# Fitting a helical minibinder to an acyl carrier protein

Let us begin with the surface the binder covers: a patch of helices and loops, mixing acidic and hydrophobic side chains, on the acyl carrier protein of Lactobacillus johnsonii.

Here is the target: MTEEEIFNKIADMISERFSIDRDKITKDLNFQNDLDADSIDFVELVMDLEDTFGAEIPDDDAEKLQTVGEAVEYIKSHQN

And here is our starting minibinder, 84 residues long: SAAAAAAVEALREELEEAIRKAIKRLAKRGHRHAYGLRDEIKDLLEEHIEEFRRNPDRAGDPKFRRRVRRRFLRRLLRLLRRNN

Modelled complex:
């Protein structure tokens, strides 16, 4: 998948889960600061990423994902 | 040690609160299947408390504590999703 395709899937996921306008979702969006997400919300988001992209994201790696852009790069670098 | 035992009890309280919060979210969505999972949730909790207890030198390390909590939440939420 291309970086743009990955971004679009993640952005759609965030828009639906947090009821945020799709236009406001950029790579700079910070999961902690911009989403009012608690620990359960974040774990659910990571699980949604794993399910959508067929990946397993170790806890150490998930801890480092602070922005949408970082999640996009993680998925891009760990495809297949 | 007393410090390590206190850290274990603090983690237990934190994980028990996370269980209650997760179950409350399911109830808000109309799901009530947690009744049948009480023993499984208890086993999962004790497994993670035992992991923490076996590493007393790391009890003061916030990264270790955070890792145990996140793994617990991941497994708890997958358990609840599968049964709802």
């Amino acid at each position: 998948m291309t970086e743009e395709e990955i971004f679009n899937k993640i952005a759609d996921m965030i828009s639906e889960r947090f009821s945020i306008d799709r236009d406001k979702i950029t790579k700079d969006l910070n999961f902690q600061n911009d989403l009012d997400a608690d620990s359960i919300d974040f774990v659910e988001l990571v699980m949604d990423l794993e399910d959508t992209f067929g990946a397993e994201i170790p806890d150490d790696d998930a801890e480092k994902l602070q922005t949408v852009g970082e999640a996009v790069e993680y998925i891009k670098s760990h495809q297949n | 040690s007393a410090a390590a035992a206190a850290a274990v009890e603090a983690l237990r309280e934190e994980l028990e609160e996370a269980i209650r919060k997760a179950i409350k979210r399911l109830a808000k969505r109309g799901h009530r299947h947690a009744y049948g999972l009480r023993d499984e949730i208890k086993d999962l909790l004790e497994e993670h408390i035992e992991e923490f207890r076996r590493n007393p030198d790391r009890a003061g390390d916030p990264k270790f504590r955070r890792r145990v909590r996140r793994r617990f939440l991941r497994r708890l939420l997958r358990l609840l999703r599968r049964n709802n």

None of these binders has been made or assayed; all structures and outcomes are computed. Each step makes substitutions in the working design, the best binder so far, and is judged against it. Residues belong to the binder unless I assign them to the target.

## Step 1

We open with p.Arg78Ile + p.Arg81Glu, in helix 3, and get a poorer predicted binder. Neither this variant nor the start can be placed reliably on the target, so contacts cannot tell us why. We keep the start.

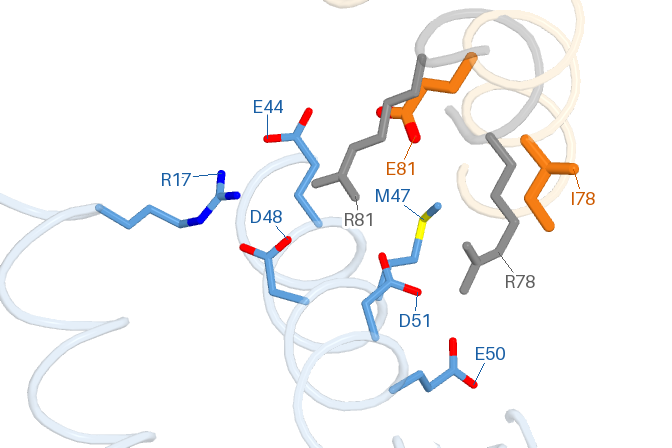
Here p.Arg78Ile + p.Arg81Glu appears with old side chains gray, new ones orange, and target residues, including Met47 and Asp48, blue. Only one of the repeated predictions is pictured each time, with dashes for its possible hydrogen bonds; the description keeps to bonds found in a majority of the models.

## Step 2

With p.Arg66Gly, also in helix 3, predicted affinity hardly moves. The binder's placement remains uncertain, and Arg66 stays.

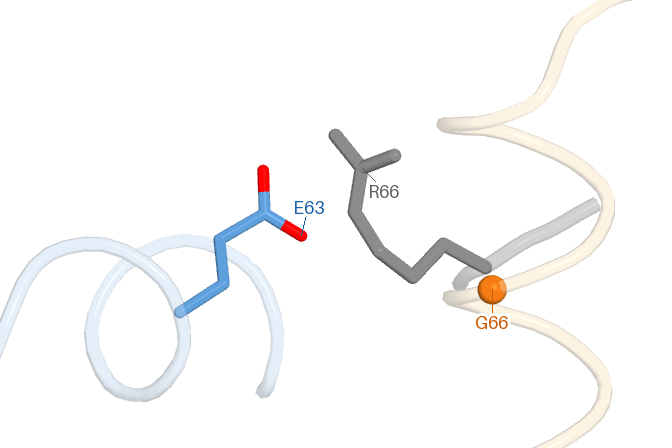
We see p.Arg66Gly with target Glu63.

## Step 3

Next comes p.Arg70Ile, which is predicted to be advantageous. The binder now takes a definite position, with Ile70 of helix 3 resting against target Phe42 and Val43. A branched hydrocarbon probably suits this oily patch better than arginine, whose charge is costly to bury. This becomes the working design.

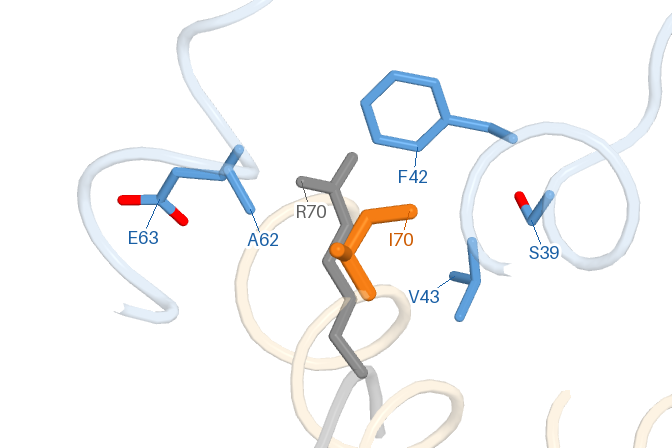
Target Phe42, Val43 and Ala62 accompany p.Arg70Ile.

## Step 4

In helix 1, p.Leu26Tyr gives higher predicted affinity. Leucine has no lasting contact, whereas tyrosine lies against target Glu44 and hydrogen bonds to it, presumably thanks to its longer reach and hydroxyl group. Elsewhere, Arg67 gains a salt bridge to target Asp60. We keep Tyr26.

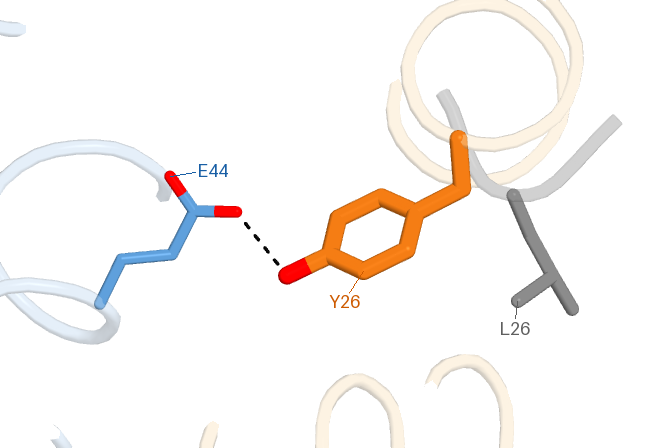
This is p.Leu26Tyr beside target Glu44.

## Step 5

The pair p.Arg69Asp + p.Arg81Phe is predicted to be severely damaging. Beforehand, Arg69 only grazes target Ser39, while Arg81, though near the target's like-charged Arg17, lies on target Met47 and forms a salt bridge with target Asp48. Afterwards, the binder has no reliable placement. Losing that bridge could be responsible, as could adding an acid near an acidic surface. We discard both.

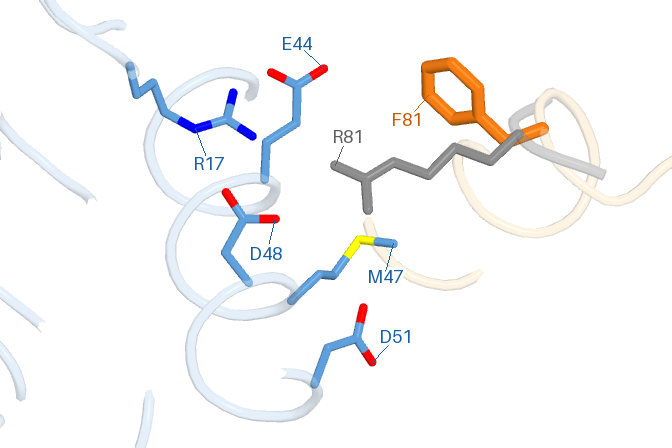
Target Arg17, Met47 and Asp48 are drawn with p.Arg81Phe.

## Step 6

Now take p.Lys63Ser + p.Arg65Ala, predicted to be tolerated. Position 63 only brushes target Glu63 with either side chain, and position 65 has no regular partner. These helix 3 charges seem to contribute little, and the working design stands.

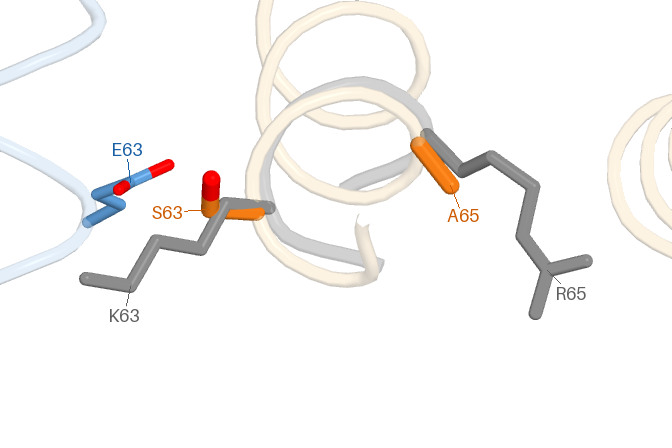
We see p.Lys63Ser + p.Arg65Ala with target Glu63.

## Step 7

Back in helix 1, p.Ala18Ile leaves predicted affinity about level. Isoleucine, like alanine, scarcely reaches target Ile40. Leu73 picks up contact with that same residue, without evident benefit, so we retain alanine.

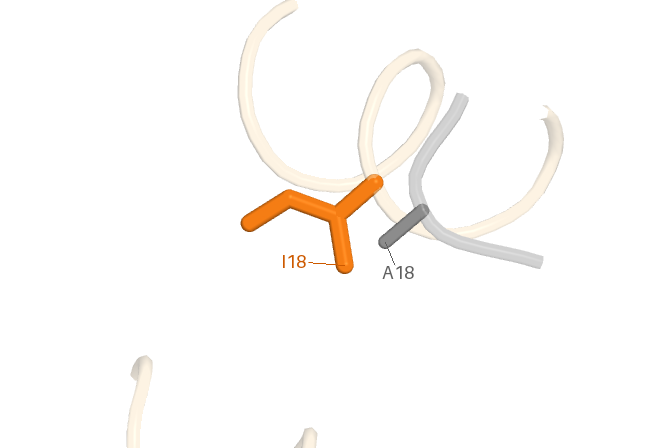
Here is p.Ala18Ile, with no target residue near enough to draw.

## Step 8

Together, p.Lys63Ser + p.Arg67Leu + p.Arg69Val make a better predicted binder. Ser63 hydrogen bonds to target Glu63, which lysine only skims. Position 67 trades its salt bridge to target Asp60 for packing against target Asp59 and Asp60, and position 69 still just grazes target Ser39. Ile70 also gains target Ala62, and Leu73 gains target Ile40. Shorter side chains may let helix 3 settle closer, but no single substitution can claim the credit. All three go forward.

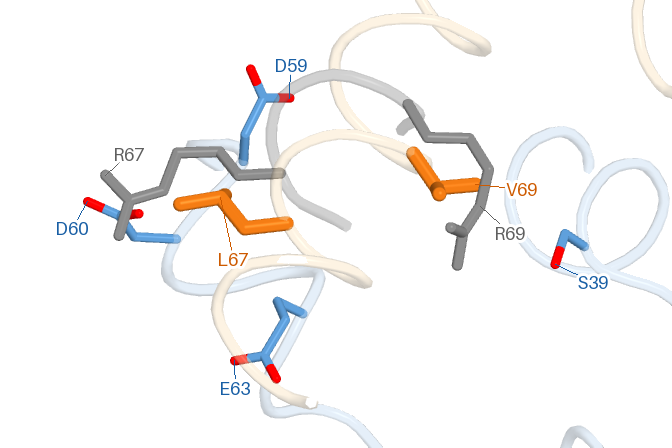
Target Ser39, Asp59, Asp60 and Glu63 appear with p.Arg67Leu + p.Arg69Val.

## Step 9

For p.Glu16Gln, predicted binding is essentially unchanged. Neither residue at this helix 1 position engages the target consistently, which may be why removing the charge matters little. Glu16 remains.

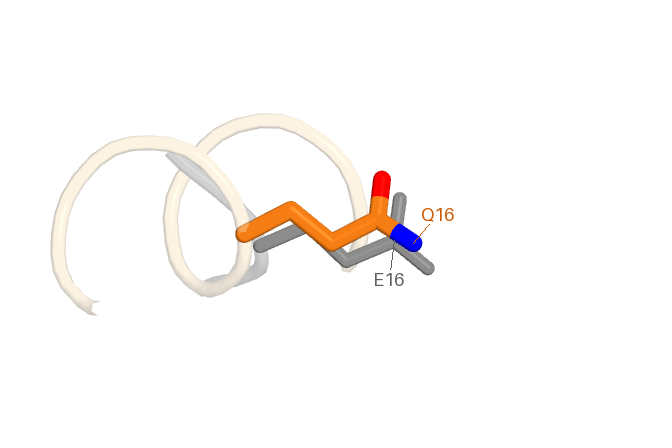
This view of p.Glu16Gln has no target residue in range.

## Step 10

Predicted affinity is higher with p.Ala18Ile + p.Leu73Thr. Ile18 now packs against target Ser39 and Ile40, where alanine hardly makes contact. Thr73 keeps leucine's contacts with target Ile40 and Val43 but loses target Ser39, and Ile70 lets go of target Val43. Since Ile18 alone is neutral in step 7, any value it has may depend on its neighbours. We adopt both.

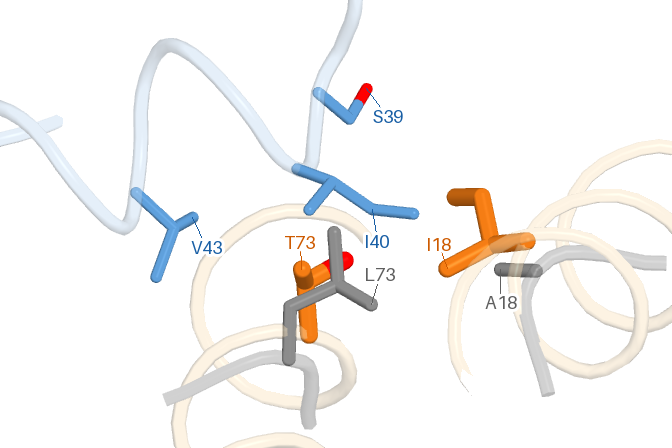
We see p.Ala18Ile + p.Leu73Thr with target Ser39, Ile40 and Val43.

## Step 11

A charge reversal in helix 1, p.Arg20Asp, is predicted to be tolerated. Neither side chain has a stable partner on the target, and we stay with arginine.

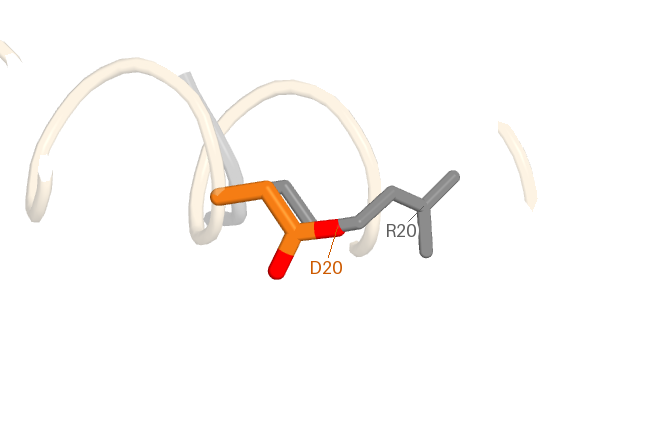
No target residue lies close enough to appear with p.Arg20Asp.

## Step 12

With p.Arg66Asn + p.Arg71Ser we get a comparable predicted binder. Arg66 leans on target Gln32 and Glu63 and hydrogen bonds to the backbone of target Glu63 and Leu65; asparagine keeps only the packing on that glutamate. At position 71, a hydrogen bond to target Asp59 replaces packing and a salt bridge. Ile70 gains target Asp59, while Leu67 loses target Glu63. The contacts do not readily explain so level a result, and we take neither substitution.

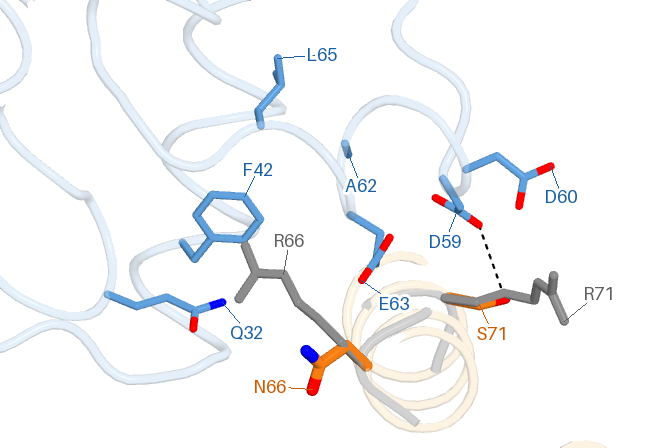
Target Gln32, Asp59, Glu63 and Leu65 accompany p.Arg66Asn + p.Arg71Ser.

## Step 13

In helix 1, p.Lys21Asp makes little difference to predicted affinity. Lysine skims target Asp38 and Ile40; aspartate packs against the isoleucine but brings its negative charge near the target's aspartate. Perhaps the effects cancel. Lys21 stays.

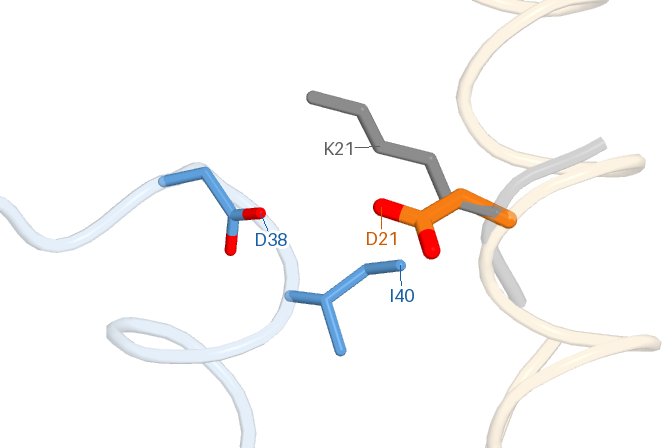
Here is p.Lys21Asp with target Asp38 and Ile40.

## Step 14

We try p.Thr73Ile, and it is predicted to be tolerated. Isoleucine keeps threonine's contacts with target Ile40 and Val43 and adds target Ser39, while Ile70 regains target Val43. Extra contacts, then, need not raise predicted affinity, and threonine's hydroxyl appears dispensable. The working design keeps Thr73.

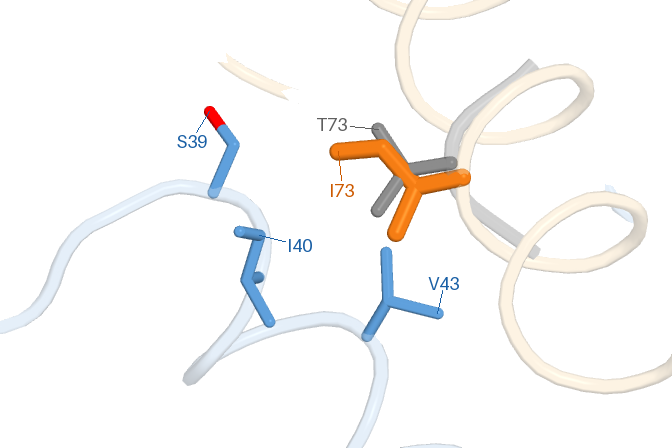
Target Ser39, Ile40 and Val43 are shown with p.Thr73Ile.

## Step 15

The combination p.Arg71Ser + p.Arg78Leu is predicted to be advantageous. Arg78 hardly reaches target Met47 and Glu50, whereas Leu78 settles on the methionine, a natural hydrophobic partner. Ser71 again replaces a salt bridge to target Asp59 with a hydrogen bond, and Ile70 gains contact with that aspartate. Because the Ser71 pair in step 12 is neutral, Leu78 is the likelier contributor, though it is not tried alone. We carry both forward.

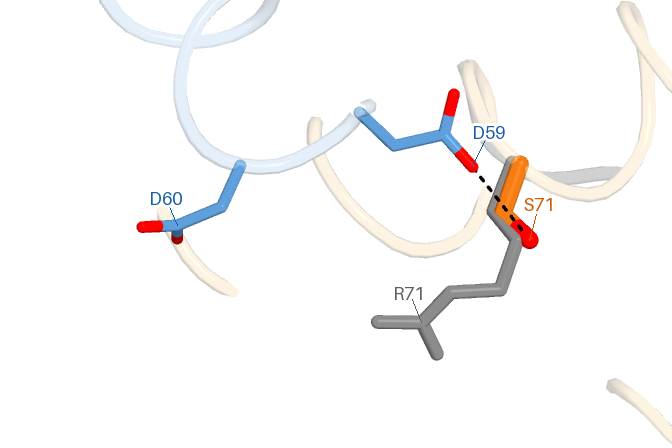
We see p.Arg71Ser with target Asp59 and Asp60.

## Step 16

After p.Ala7Leu + p.Ile19Val, predicted affinity is much the same. Both helix 1 positions lack persistent target contacts before and after, and we leave them as they were.

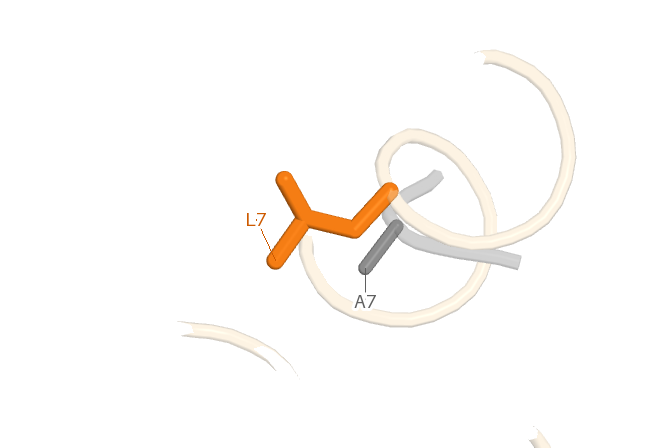
Here p.Ala7Leu appears without any nearby target residue.

## Step 17

On its own, p.Arg66Asn yields a similar predicted binder. Asparagine still rests on target Glu63, but loses the hydrogen bond to its backbone and the contact with target Gln32. As in step 12, those interactions seem expendable. With nothing gained, Arg66 remains.

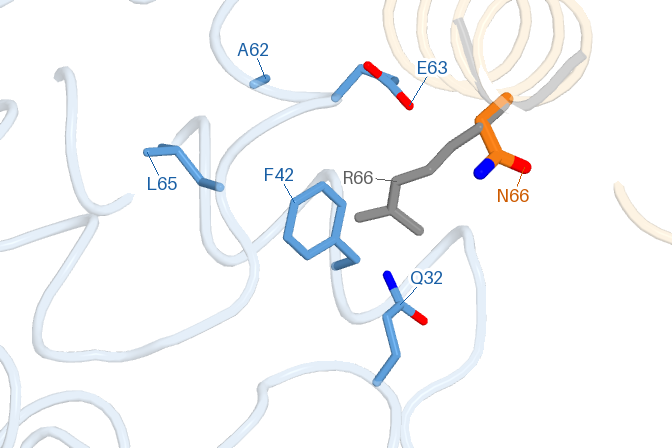
Target Gln32, Glu63 and Leu65 are drawn with p.Arg66Asn.

## Step 18

With p.Tyr26Leu + p.Thr73Arg, predicted affinity is far lower. The binder no longer has a dependable position. Leucine cannot make tyrosine's hydrogen bond to target Glu44, and arginine puts a long, charged side chain where threonine meets target Ile40 and Val43. Either or both could explain the loss, and we reject the pair.

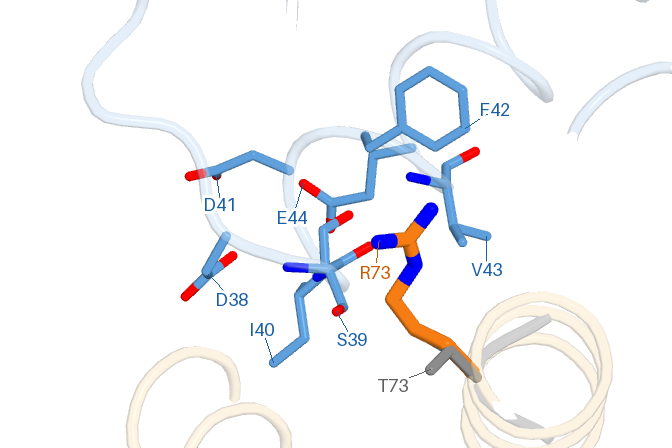
Overlaid on the earlier design's pose, p.Thr73Arg is shown with target Asp38 through Glu44.

## Step 19

From p.Glu14Arg + p.Leu78Tyr we get a poorer predicted binder. Yet Arg14 hydrogen bonds to target Ser39, which glutamate only brushes; Tyr78 retains leucine's contact with target Met47; and Arg25 gains target Ile40. These contacts do not explain the decline, and the working design stands.

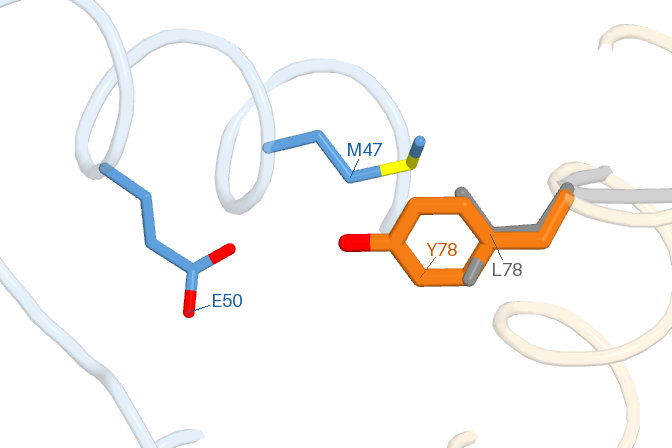
This is p.Leu78Tyr with target Met47 and Glu50.

## What this target wants

The best design overall comes from step 15. It is a far better predicted binder than the start, with a confidently modelled interface, and carries p.Ala18Ile + p.Leu26Tyr + p.Lys63Ser + p.Arg67Leu + p.Arg69Val + p.Arg70Ile + p.Arg71Ser + p.Leu73Thr + p.Arg78Leu.

Its sequence is: SAAAAAAVEALREELEEIIRKAIKRYAKRGHRHAYGLRDEIKDLLEEHIEEFRRNPDRAGDPSFRRLVVISFTRRLLLLLRRNN

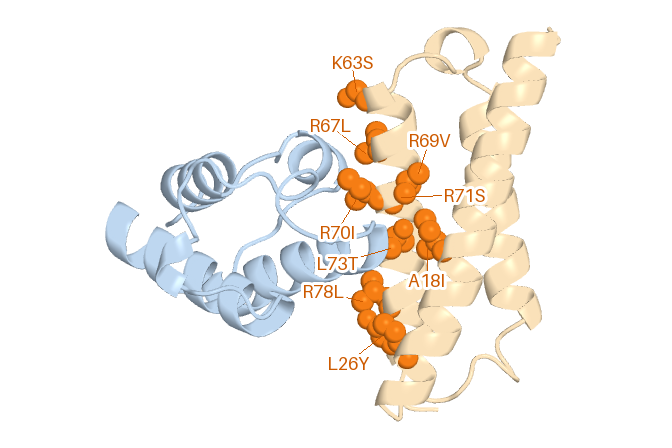
The whole complex shows the target in pale blue and the binder in pale orange, with substituted side chains as orange spheres.

The predictions favor a largely hydrophobic face on helix 3: isoleucine at 70 against target Phe42, threonine or isoleucine at 73 and leucine at 77 over target Ile40 and Val43, and leucine at 78 on target Met47. Helix 1 adds isoleucine at 18 on target Ile40 and a hydrogen-bonding tyrosine at 26 for target Glu44. Only Ile70 and Tyr26 show their predicted benefit as single substitutions.

Around this core, the modelled salt bridges join Arg25 to target Asp38 and Asp41, Arg29 to target Glu44, Arg74 to target Glu50 and Asp59, and Arg75 to target Asp59, though none of these arginines is varied. Not every acid needs a positive partner: serines at 63 and 71 and leucine at 67 also fit this rim.

The cautions come from paired substitutions, so individual blame is uncertain. The predictions favor keeping Tyr26, Leu78 and Arg81, and avoiding an acid at 69 or a bulky, charged side chain at 73.